Engineer: The target is a peptidyl-prolyl cis-trans isomerase: MLNQKVLTIALLSLFTAVSPVQAKSLMETNAAAGTAFMEKNGKLDGVKTTKSGLQYKVIKAGNPDGKKPGSKSKVTVNYEGRHLNGEVFDSSYKRNKPISFKLNRVIKGWTEGLQLMRVGAKYQLFIPPEIGYGTKGAGRAIGPEETLIFDVELLDIN

The starting minibinder is: DEIEEAYEEIESIMELAYMIYEYDPEYEEQIEEMKKLRFQAFLYTDEESVEEAKEKLKEAFEEFLEEIEEEEEQ

Predicted structure:
Amino acid sequence: MLNQKVLTIALLSLFTAVSPVQAKSLMETNAAAGTAFMEKNGKLDGVKTTKSGLQYKVIKAGNPDGKKPGSKSKVTVNYEGRHLNGEVFDSSYKRNKPISFKLNRVIKGWTEGLQLMRVGAKYQLFIPPEIGYGTKGAGRAIGPEETLIFDVELLDIN
Amino acid sequence: DEIEEAYEEIESIMELAYMIYEYDPEYEEQIEEMKKLRFQAFLYTDEESVEEAKEKLKEAFEEFLEEIEEEEEQ
């Protein structure tokens, strides 16, 4: 019964691919928007830039005696990811369900950014594509050469 | 590219899940679990971790379908 609905929906979704010409134009548009955003954002009060090009802003400093994760630490976080236009593409806060992962297995901007944080901290991370999803993006949610904004709250180091 | 192939399969599953959810929005918790698993797959950078997250997403989707089928049969 549900198999027929799944098959019908799957057939319809096969025809939504983006052409190579449209992908290249999107890449150029995203790269320009990201470069302009990061240039302006890096000059704002409270925003720091690291050697990798990561920018970050401290929202909540965390516990002064709290640990910082290392590059191989397993951490538990809340997060919210946004495009530069403010649209949210995912949020653990909406579902009230944090995620856990090893820092050395994720995008470089998160690996570096979380190591700056103490347990209990919340940072805003501004991640250029070189330390994010690059020219390929991620599925349909994240485009090529896209600069992204993440709020990340470090809940625990396991 | 194995990661790109996994992303395509993940997005196809999510499109199917959203189409079903539009018919019956009572399953918001199941959709949110699947969205979590999708983001974990996107967050990982190695093929093994991405494939594992994809397989968990497929399992969550199958459970979602089974739950819907059971409730419809009453």
């Amino acid at each position: 019964m549900l198999n027929q609905k799944v098959l019908t929906i799957a057939l319809l979704s096969l025809f939504t691919a983006v052409s190579p010409v449209q992908a290249k134009s999107l890449m150029e548009t995203n790269a320009a928007a990201g470069t302009a955003f990061m240039e302006k954002n890096g000059k704002l009060d409270g925003v720091k830039t690291t050697k990798s090009g990561l920018q970050y802003k401290v929202i909540k400093a965390g516990n002064p005696d709290g640990k910082k994760p290392g590059s191989k630490s397993k951490v538990t976080v809340n997060y919210e990811g946004r495009h530069l236009n403010g649209e949210v593409f995912d949020s653990s806060y909406k579902r009230n369900k944090p995620i856990s992962f090893k820092l050395n297995r994720v995008i470089k901007g998160w690996t570096e950014g979380l190591q700056l944080m103490r347990v209990g901290a919340k940072y805003q991370l501004f991640i250029p594509p070189e330390i994010g999803y690059g020219t390929k993006g991620a599925g349909r949610a994240i485009g090529p050469e896209e600069t992204l904004i993440f709020d990340v709250e470090l809940l625990d180091i396991n | 590219d194995e990661i790109e192939e996994a992303y395509e399969e993940i997005e196809s599953i999510m499109e199917l899940a959203y189409m079903i959810y539009e018919y019956d929005p009572e399953y918001e918790e199941q959709i949110e679990e699947m969205k979590k698993l999708r983001f974990q797959a996107f967050l990982y950078t190695d093929e093994e971790s991405v494939e594992e997250a994809k397989e968990k997403l497929k399992e969550a989707f199958e459970e979602f379908l089974e739950e819907i089928e059971e409730e419809e049969e009453q």

Where does it sit?

Analyst: Over a hydrophobic pocket lined by the target's Tyr79, Phe89, Ile99, Phe101, Val106, Ile107, Trp110 and Phe150. Lys94, Arg95, Lys97 and Arg105 line the rim, along with a loop carrying Lys136 and Arg140. All structures and binding effects here are computed, not measured. Swaps are in the binder, their contact partners are in the target, and each variant is compared with the template, the best design so far.

Engineer: Take glutamate 4 to glutamine, glutamate 11 to aspartate, leucine 16 to threonine and phenylalanine 42 to tyrosine. The originals touch Lys136, Gly139/Arg140, Ile9/Ala10 and Tyr133/Ala138/Gly139, respectively.

Analyst: This variant is predicted to bind more tightly and becomes the template. Tyr42 additionally reaches Ala141, Asp11 keeps a hydrogen bond to Arg140's backbone, Gln4 gives up a salt bridge, and Thr16 only grazes Ile9. Fuller loop coverage may help, but no swap is isolated.

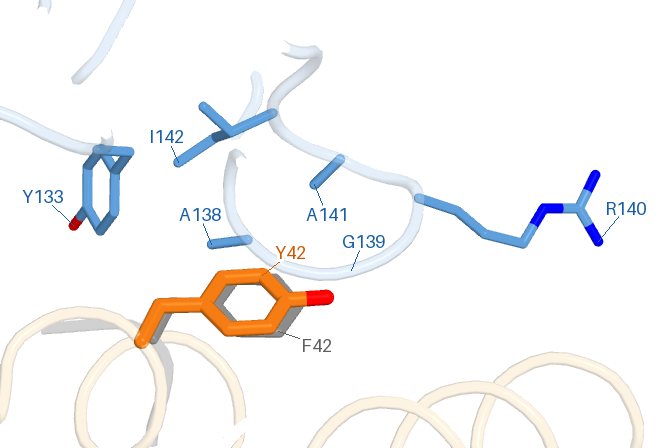
Phenylalanine 42 to tyrosine near Tyr133 and Ala138 through Ile142, with the old side chain gray, the new orange and target residues blue. The close-ups each come from a single predicted structure, whose polar contacts are dashed; only those that persist from model to model count as bonds in the text.

Engineer: What about glutamate 32 to aspartate and lysine 35 to glutamate? Glu32 forms salt bridges with Lys94 and Arg95; Lys35 sits near the like-charged Lys94.

Analyst: Computed binding holds steady, and the template stays. Asp32 loses both bridges, while Glu35 touches Arg95 but approaches Asp90, perhaps exchanging one repulsion for another.

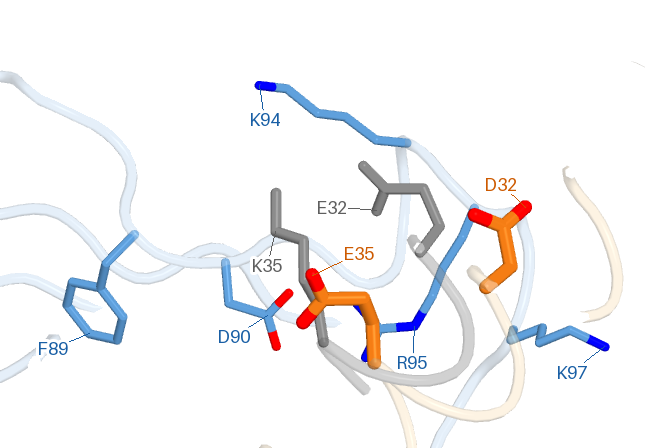
Glutamate 32 to aspartate and lysine 35 to glutamate near Asp90, Lys94, Arg95 and Lys97.

Engineer: And glutamine 4 to glutamate, aspartate 11 to glutamate, glutamate 32 to glutamine and glutamate 63 to glutamine? The first three meet Lys136, Arg140 and Lys94/Arg95; Glu63 has no partner.

Analyst: That is expected to reduce affinity. Glu4 regains its salt bridge, but Gln32 has none and Glu11 misses the bond to Arg140's backbone, losses that may outweigh the gain.

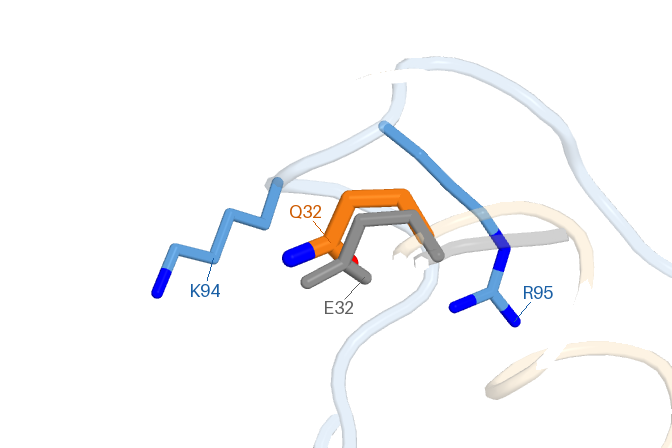
Glutamate 32 to glutamine beside Lys94 and Arg95.

Engineer: Glutamate 15 to histidine, leucine 43 to phenylalanine and tyrosine 44 to phenylalanine? Glu15 pairs with Arg140, Leu43 nestles among Phe101, Val106, Ile107 and Trp110, and Tyr44 lies against Phe101, Arg105 and Val106.

Analyst: Computed binding goes down sharply, and no reliable placement emerges. A ring at 43 might crowd the pocket, but there are no contacts to judge by.

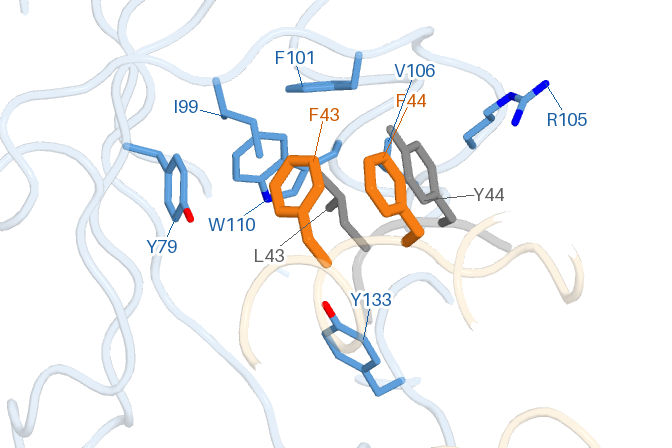
Leucine 43 and tyrosine 44, each to phenylalanine, near Phe101, Arg105, Val106 and Trp110.

Engineer: Methionine 19 to tryptophan, phenylalanine 39 to isoleucine and glutamine 40 to asparagine? Met19 touches Ile9, Gln40 touches Ile99, and Phe39 sits among Tyr79, Phe89, Ile99, Trp110 and Phe150.

Analyst: These are predicted to destabilize the complex greatly, leaving its arrangement uncertain. Isoleucine plausibly cannot fill that aromatic cavity as a flat ring does.

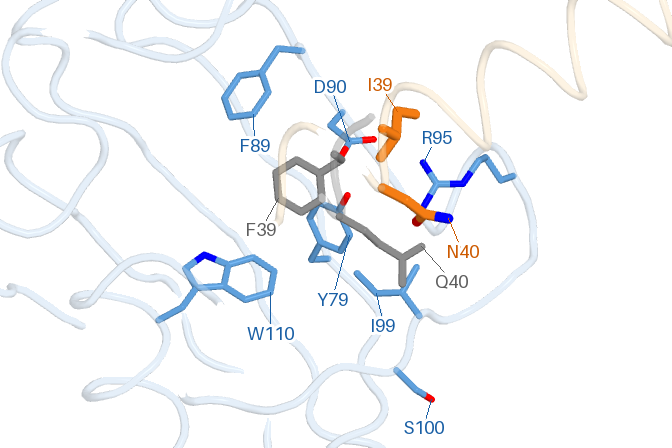
Phenylalanine 39 to isoleucine and glutamine 40 to asparagine near Tyr79, Phe89, Ile99 and Trp110.

Engineer: Glutamate 32 to isoleucine and leucine 43 to methionine, changing the Lys94/Arg95 partner and a pocket residue?

Analyst: The variant is predicted to bind much more weakly. Ile32 cannot form salt bridges, though Met43 keeps leucine's neighbors. Either a greasy group on the charged rim or a more flexible pocket residue could be responsible.

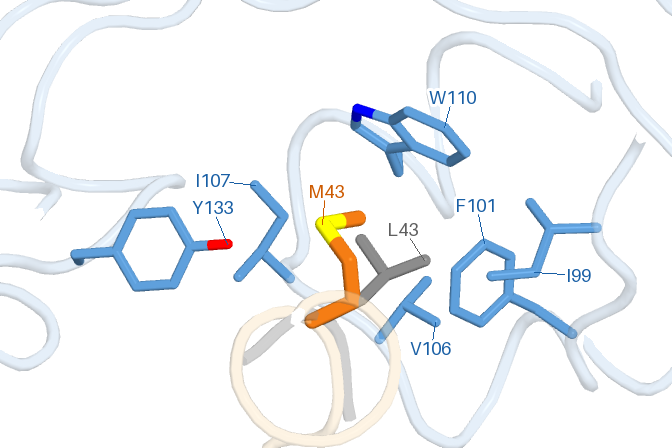
Leucine 43 to methionine among Phe101, Val106, Ile107 and Trp110.

Engineer: Methionine 19 to valine and isoleucine 20 to leucine? Met19 rests on Ile9; Ile20 has no steady contact.

Analyst: Predicted affinity is about the same, so neither is kept. Val19 still meets Ile9 and Leu20 brushes Val6, suggesting a tolerant periphery.

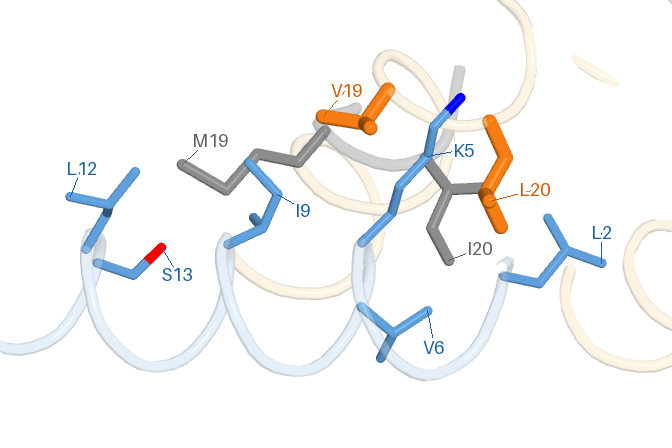
Methionine 19 to valine and isoleucine 20 to leucine near Val6 and Ile9.

Engineer: Tyrosine 7 to histidine, tyrosine 23 to aspartate and lysine 35 to glutamine? Tyr7 leans on Ala138, Tyr23 has no partner, and Lys35 neighbors Lys94.

Analyst: Computed binding goes up, making this the template. His7 hydrogen-bonds to Gly139's backbone, and neutral Gln35 rests on Arg95 without repulsion. The binder's Glu8 and Glu29 gain salt bridges to Arg140 and Lys97. The new bonds and better charge matching probably share the credit.

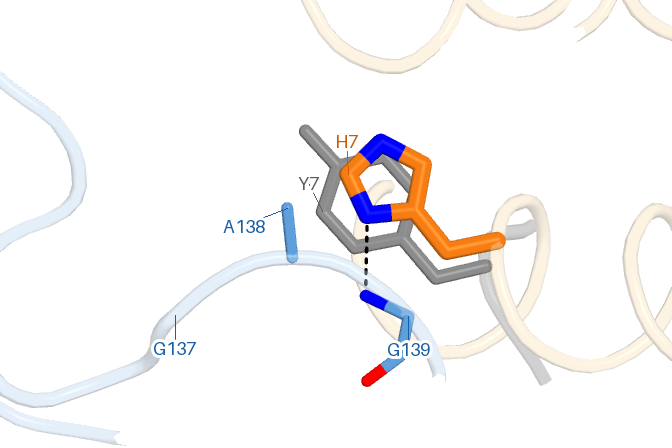
Tyrosine 7 to histidine beside Gly137, Ala138 and Gly139.

Engineer: Aspartate 11 to glutamine and glutamate 29 to aspartate? Asp11 bonds to Arg140's backbone, and Glu29 pairs with Lys97.

Analyst: A large drop in affinity is expected. Both links vanish, and the binder's Tyr42 loses several loop contacts. Gln11 may be too long for that bond, and Asp29 too short to reach.

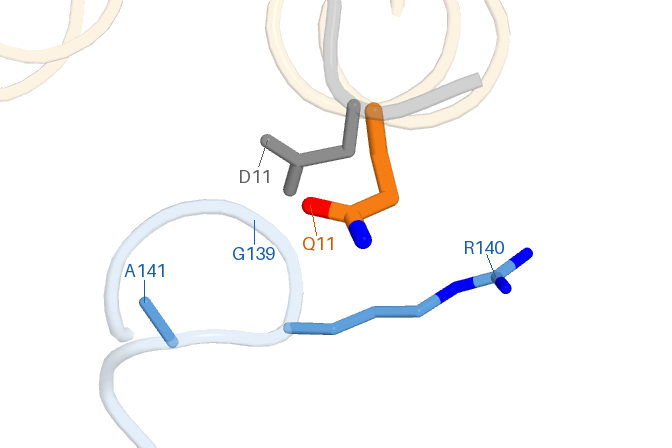
Aspartate 11 to glutamine beside Gly139, Arg140 and Ala141.

Engineer: Arginine 38 to glutamate and tyrosine 44 to phenylalanine? Arg38 skims Phe89 and Ala141; Tyr44 contacts Arg105 and Val106.

Analyst: The pair is predicted to destabilize the complex severely. The binder shifts, Phe44 leaves Arg105 for Phe101, and His7 loses its loop bond. The missing hydroxyl or the reversed charge could underlie the movement.

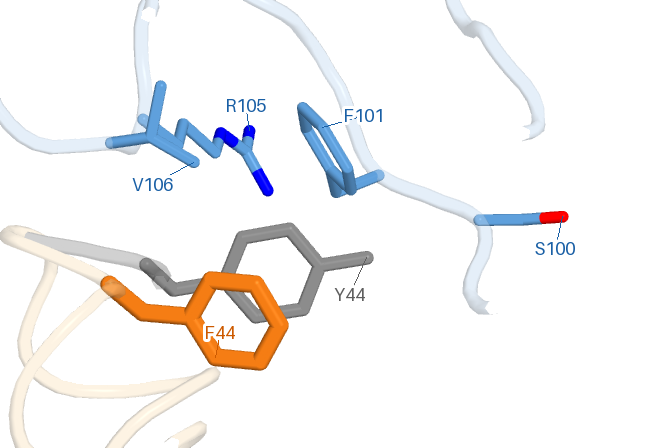
Tyrosine 44 to phenylalanine near Phe101, Arg105 and Val106.

Engineer: Glutamine 4 to isoleucine and arginine 38 to asparagine? Gln4 lies along Lys136, while Arg38 makes only those glancing contacts.

Analyst: Computed binding falls steeply. Ile4 hardly reaches Lys136, Asn38 has no partner, and the binder's His7 comes off the loop. That also happens with the previous Arg38 swap, so the arginine may support the loop interface indirectly.

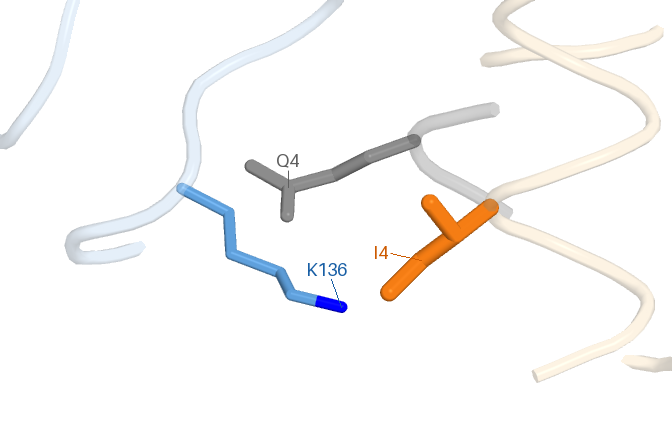
Glutamine 4 to isoleucine beside Lys136.

Engineer: Glutamine 40 to leucine and lysine 56 to glutamate? Gln40 touches Ile99 and bonds to Ser100's backbone; Lys56 has no partner.

Analyst: These are expected to enhance affinity, and both enter the template. Leu40 gives up the bond but covers Ile99 and Phe101, and the binder's Tyr44 also reaches Phe101. A broader hydrophobic patch is the likely reason, though Glu56 could contribute from a distance.

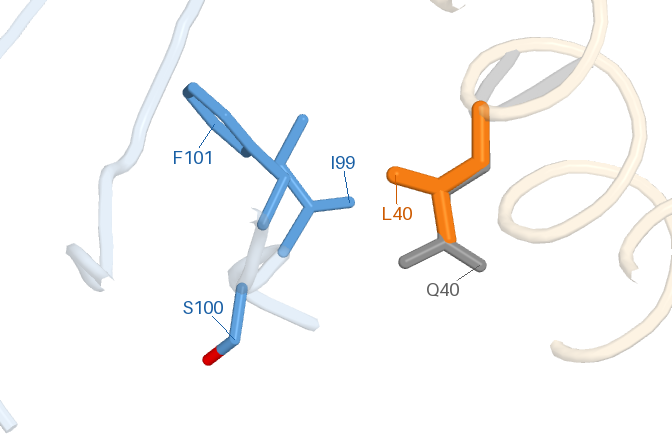
Glutamine 40 to leucine near Ile99, Ser100 and Phe101.

Engineer: Isoleucine 10 to valine and methionine 14 to leucine, neither in steady contact?

Analyst: Computed binding barely moves, and the template stands. Both remain off the interface, which probably explains it.

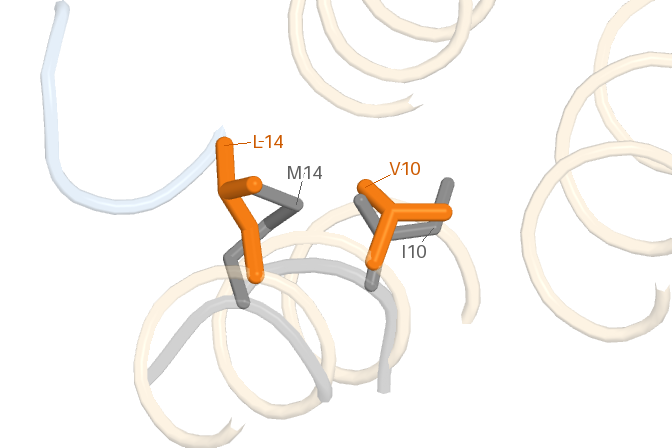
Isoleucine 10 to valine and methionine 14 to leucine, with no target residue close enough to draw.

Engineer: Glutamate 32 to histidine, leucine 43 to alanine and serine 49 to alanine? Glu32 now lies against Arg95 and Lys97, Leu43 occupies the pocket, and Ser49 grazes Arg105.

Analyst: This one is predicted to bind far more weakly. His32 leaves Lys97. Ala43 keeps its backbone bond to Ile107 but no longer rests against Phe101, Ile107 or Trp110, probably leaving a cavity.

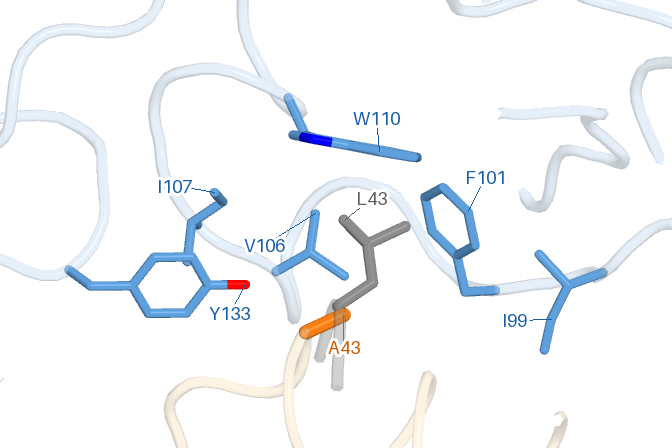
Leucine 43 to alanine among Phe101, Val106, Ile107 and Trp110.

Engineer: Serine 12 to alanine, aspartate 23 to glutamate, methionine 34 to leucine and glutamine 35 to glutamate? Ser12 bonds to Arg140, Gln35 touches Arg95, and the others lack partners.

Analyst: No clear affinity change is predicted, so the template remains. Ala12 loses the bond and Glu35 nears Asp90, suggesting that neither rim detail is decisive.

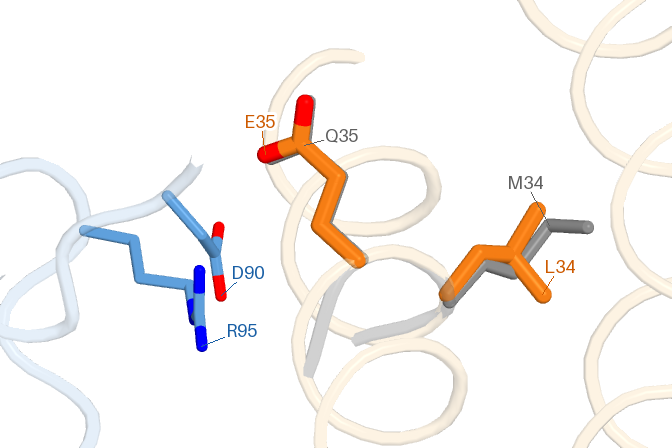
Glutamine 35 to glutamate and methionine 34 to leucine near Asp90 and Arg95, with the old binder laid onto the new pose.

Engineer: Histidine 7 to glutamate, glutamate 32 to aspartate, glutamine 35 to glutamate and alanine 60 to valine? The first three meet Ala138/Gly139, Arg95/Lys97 and Arg95; Ala60 meets nothing.

Analyst: Computed binding stays level, and none is adopted. Glu7 preserves the bond to Gly139 and Asp32 keeps both neighbors, so the features that matter probably survive.

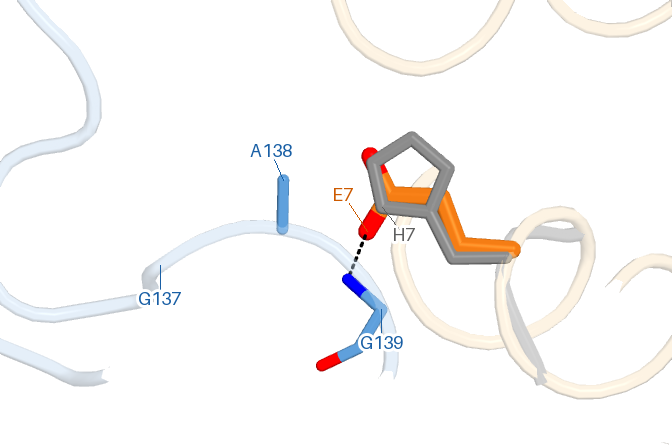
Histidine 7 to glutamate beside Ala138 and Gly139.

Engineer: Aspartate 1 to asparagine, glutamate 32 to tryptophan, glutamate 33 to lysine and leucine 43 to phenylalanine? Asp1 and Glu33 pair with Lys136 and Lys97, Glu32 touches Arg95 and Lys97, and Leu43 is in the pocket.

Analyst: They are expected to reduce affinity greatly. Both salt bridges disappear. Phe43 leaves Phe101 for Phe150, which the binder's Phe39 no longer reaches. Lost charge pairing and pocket crowding are both plausible causes.

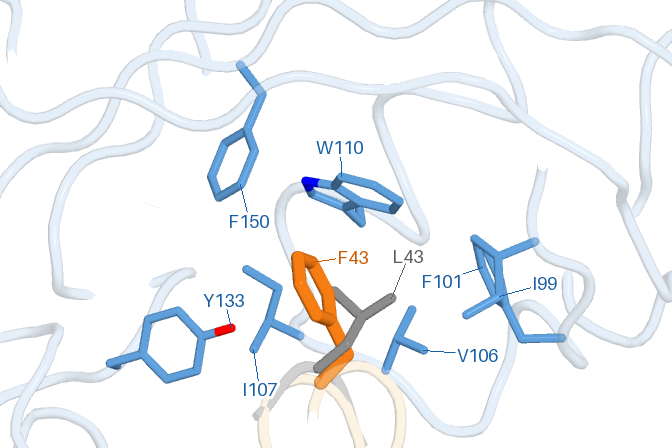
Leucine 43 to phenylalanine near Phe101, Ile107, Trp110 and Phe150.

Engineer: Isoleucine 10 to valine, methionine 19 to isoleucine and alanine 60 to valine, all currently without partners?

Analyst: Predicted binding is essentially unchanged, leaving the template in place. These conservative swaps make no steady contacts either.

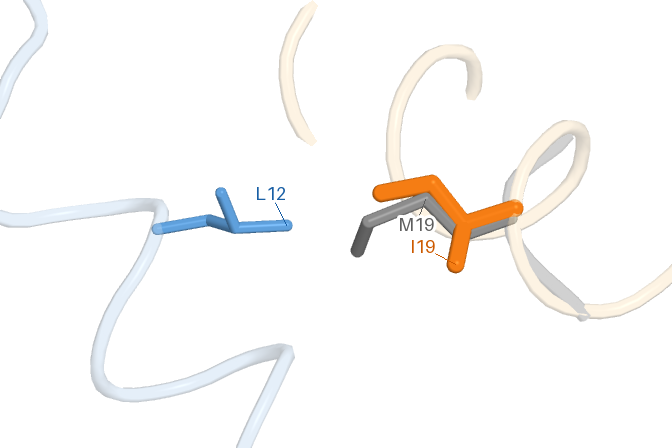
Methionine 19 to isoleucine near the target's Leu12, with the old binder laid onto the new pose.

Engineer: Serine 12 to tyrosine, leucine 43 to phenylalanine and serine 49 to glutamine? Ser12 bonds to Arg140, Leu43 fills its pocket, and Ser49 brushes Arg105.

Analyst: Computed binding plunges, with no trustworthy arrangement to inspect. Every variant carrying Phe43 fares this way, suggesting excess bulk, though other swaps always accompany it.

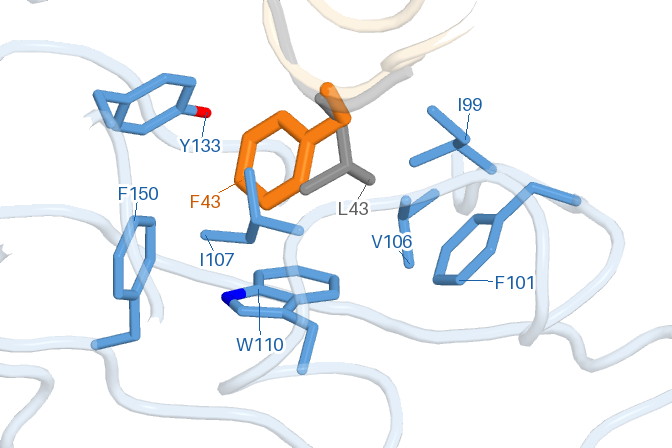
Leucine 43 to phenylalanine among Ile99, Phe101, Val106 and Trp110.

Engineer: Which design is best overall?

Analyst: The template carrying Gln4, His7, Asp11, Thr16, Asp23, Gln35, Leu40, Tyr42 and Glu56. It is predicted to bind far more tightly than the start, with a confidently modelled interface: DEIQEAHEEIDSIMETAYMIYEDDPEYEEQIEEMQKLRFLAYLYTDEESVEEAKEELKEAFEEFLEEIEEEEEQ

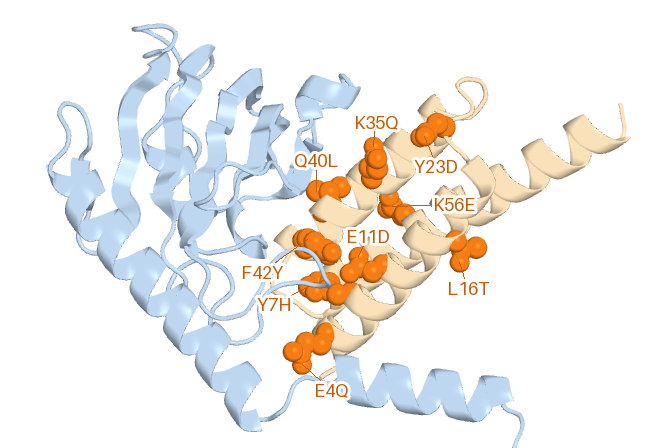
The final complex, target pale blue and binder pale orange, with side chains that differ from the start as orange spheres.

Engineer: So what does this target want?

Analyst: The predictions favor a snug hydrophobic center on the binder: aromatic Phe39 and branched Leu43 in the pocket, Leu40 over Ile99 and Phe101, and Tyr44 against Arg105. Backbone bonds from binder positions 42, 43 and 45 secure it. Along the target's Lys136–Arg140 loop, they favor Tyr42, a short acid at 11 and a hydrogen-bonding side chain at 7, with Arg38 retained. Acids at 1, 8, 15, 29, 32 and 33 suit the basic rim, and 35 appears better neutral or acidic than positive. Although these lessons come from combined swaps, the predictions argue against resizing the pocket residues, removing Tyr44's hydroxyl, or putting hydrophobic side chains at 4 or 32.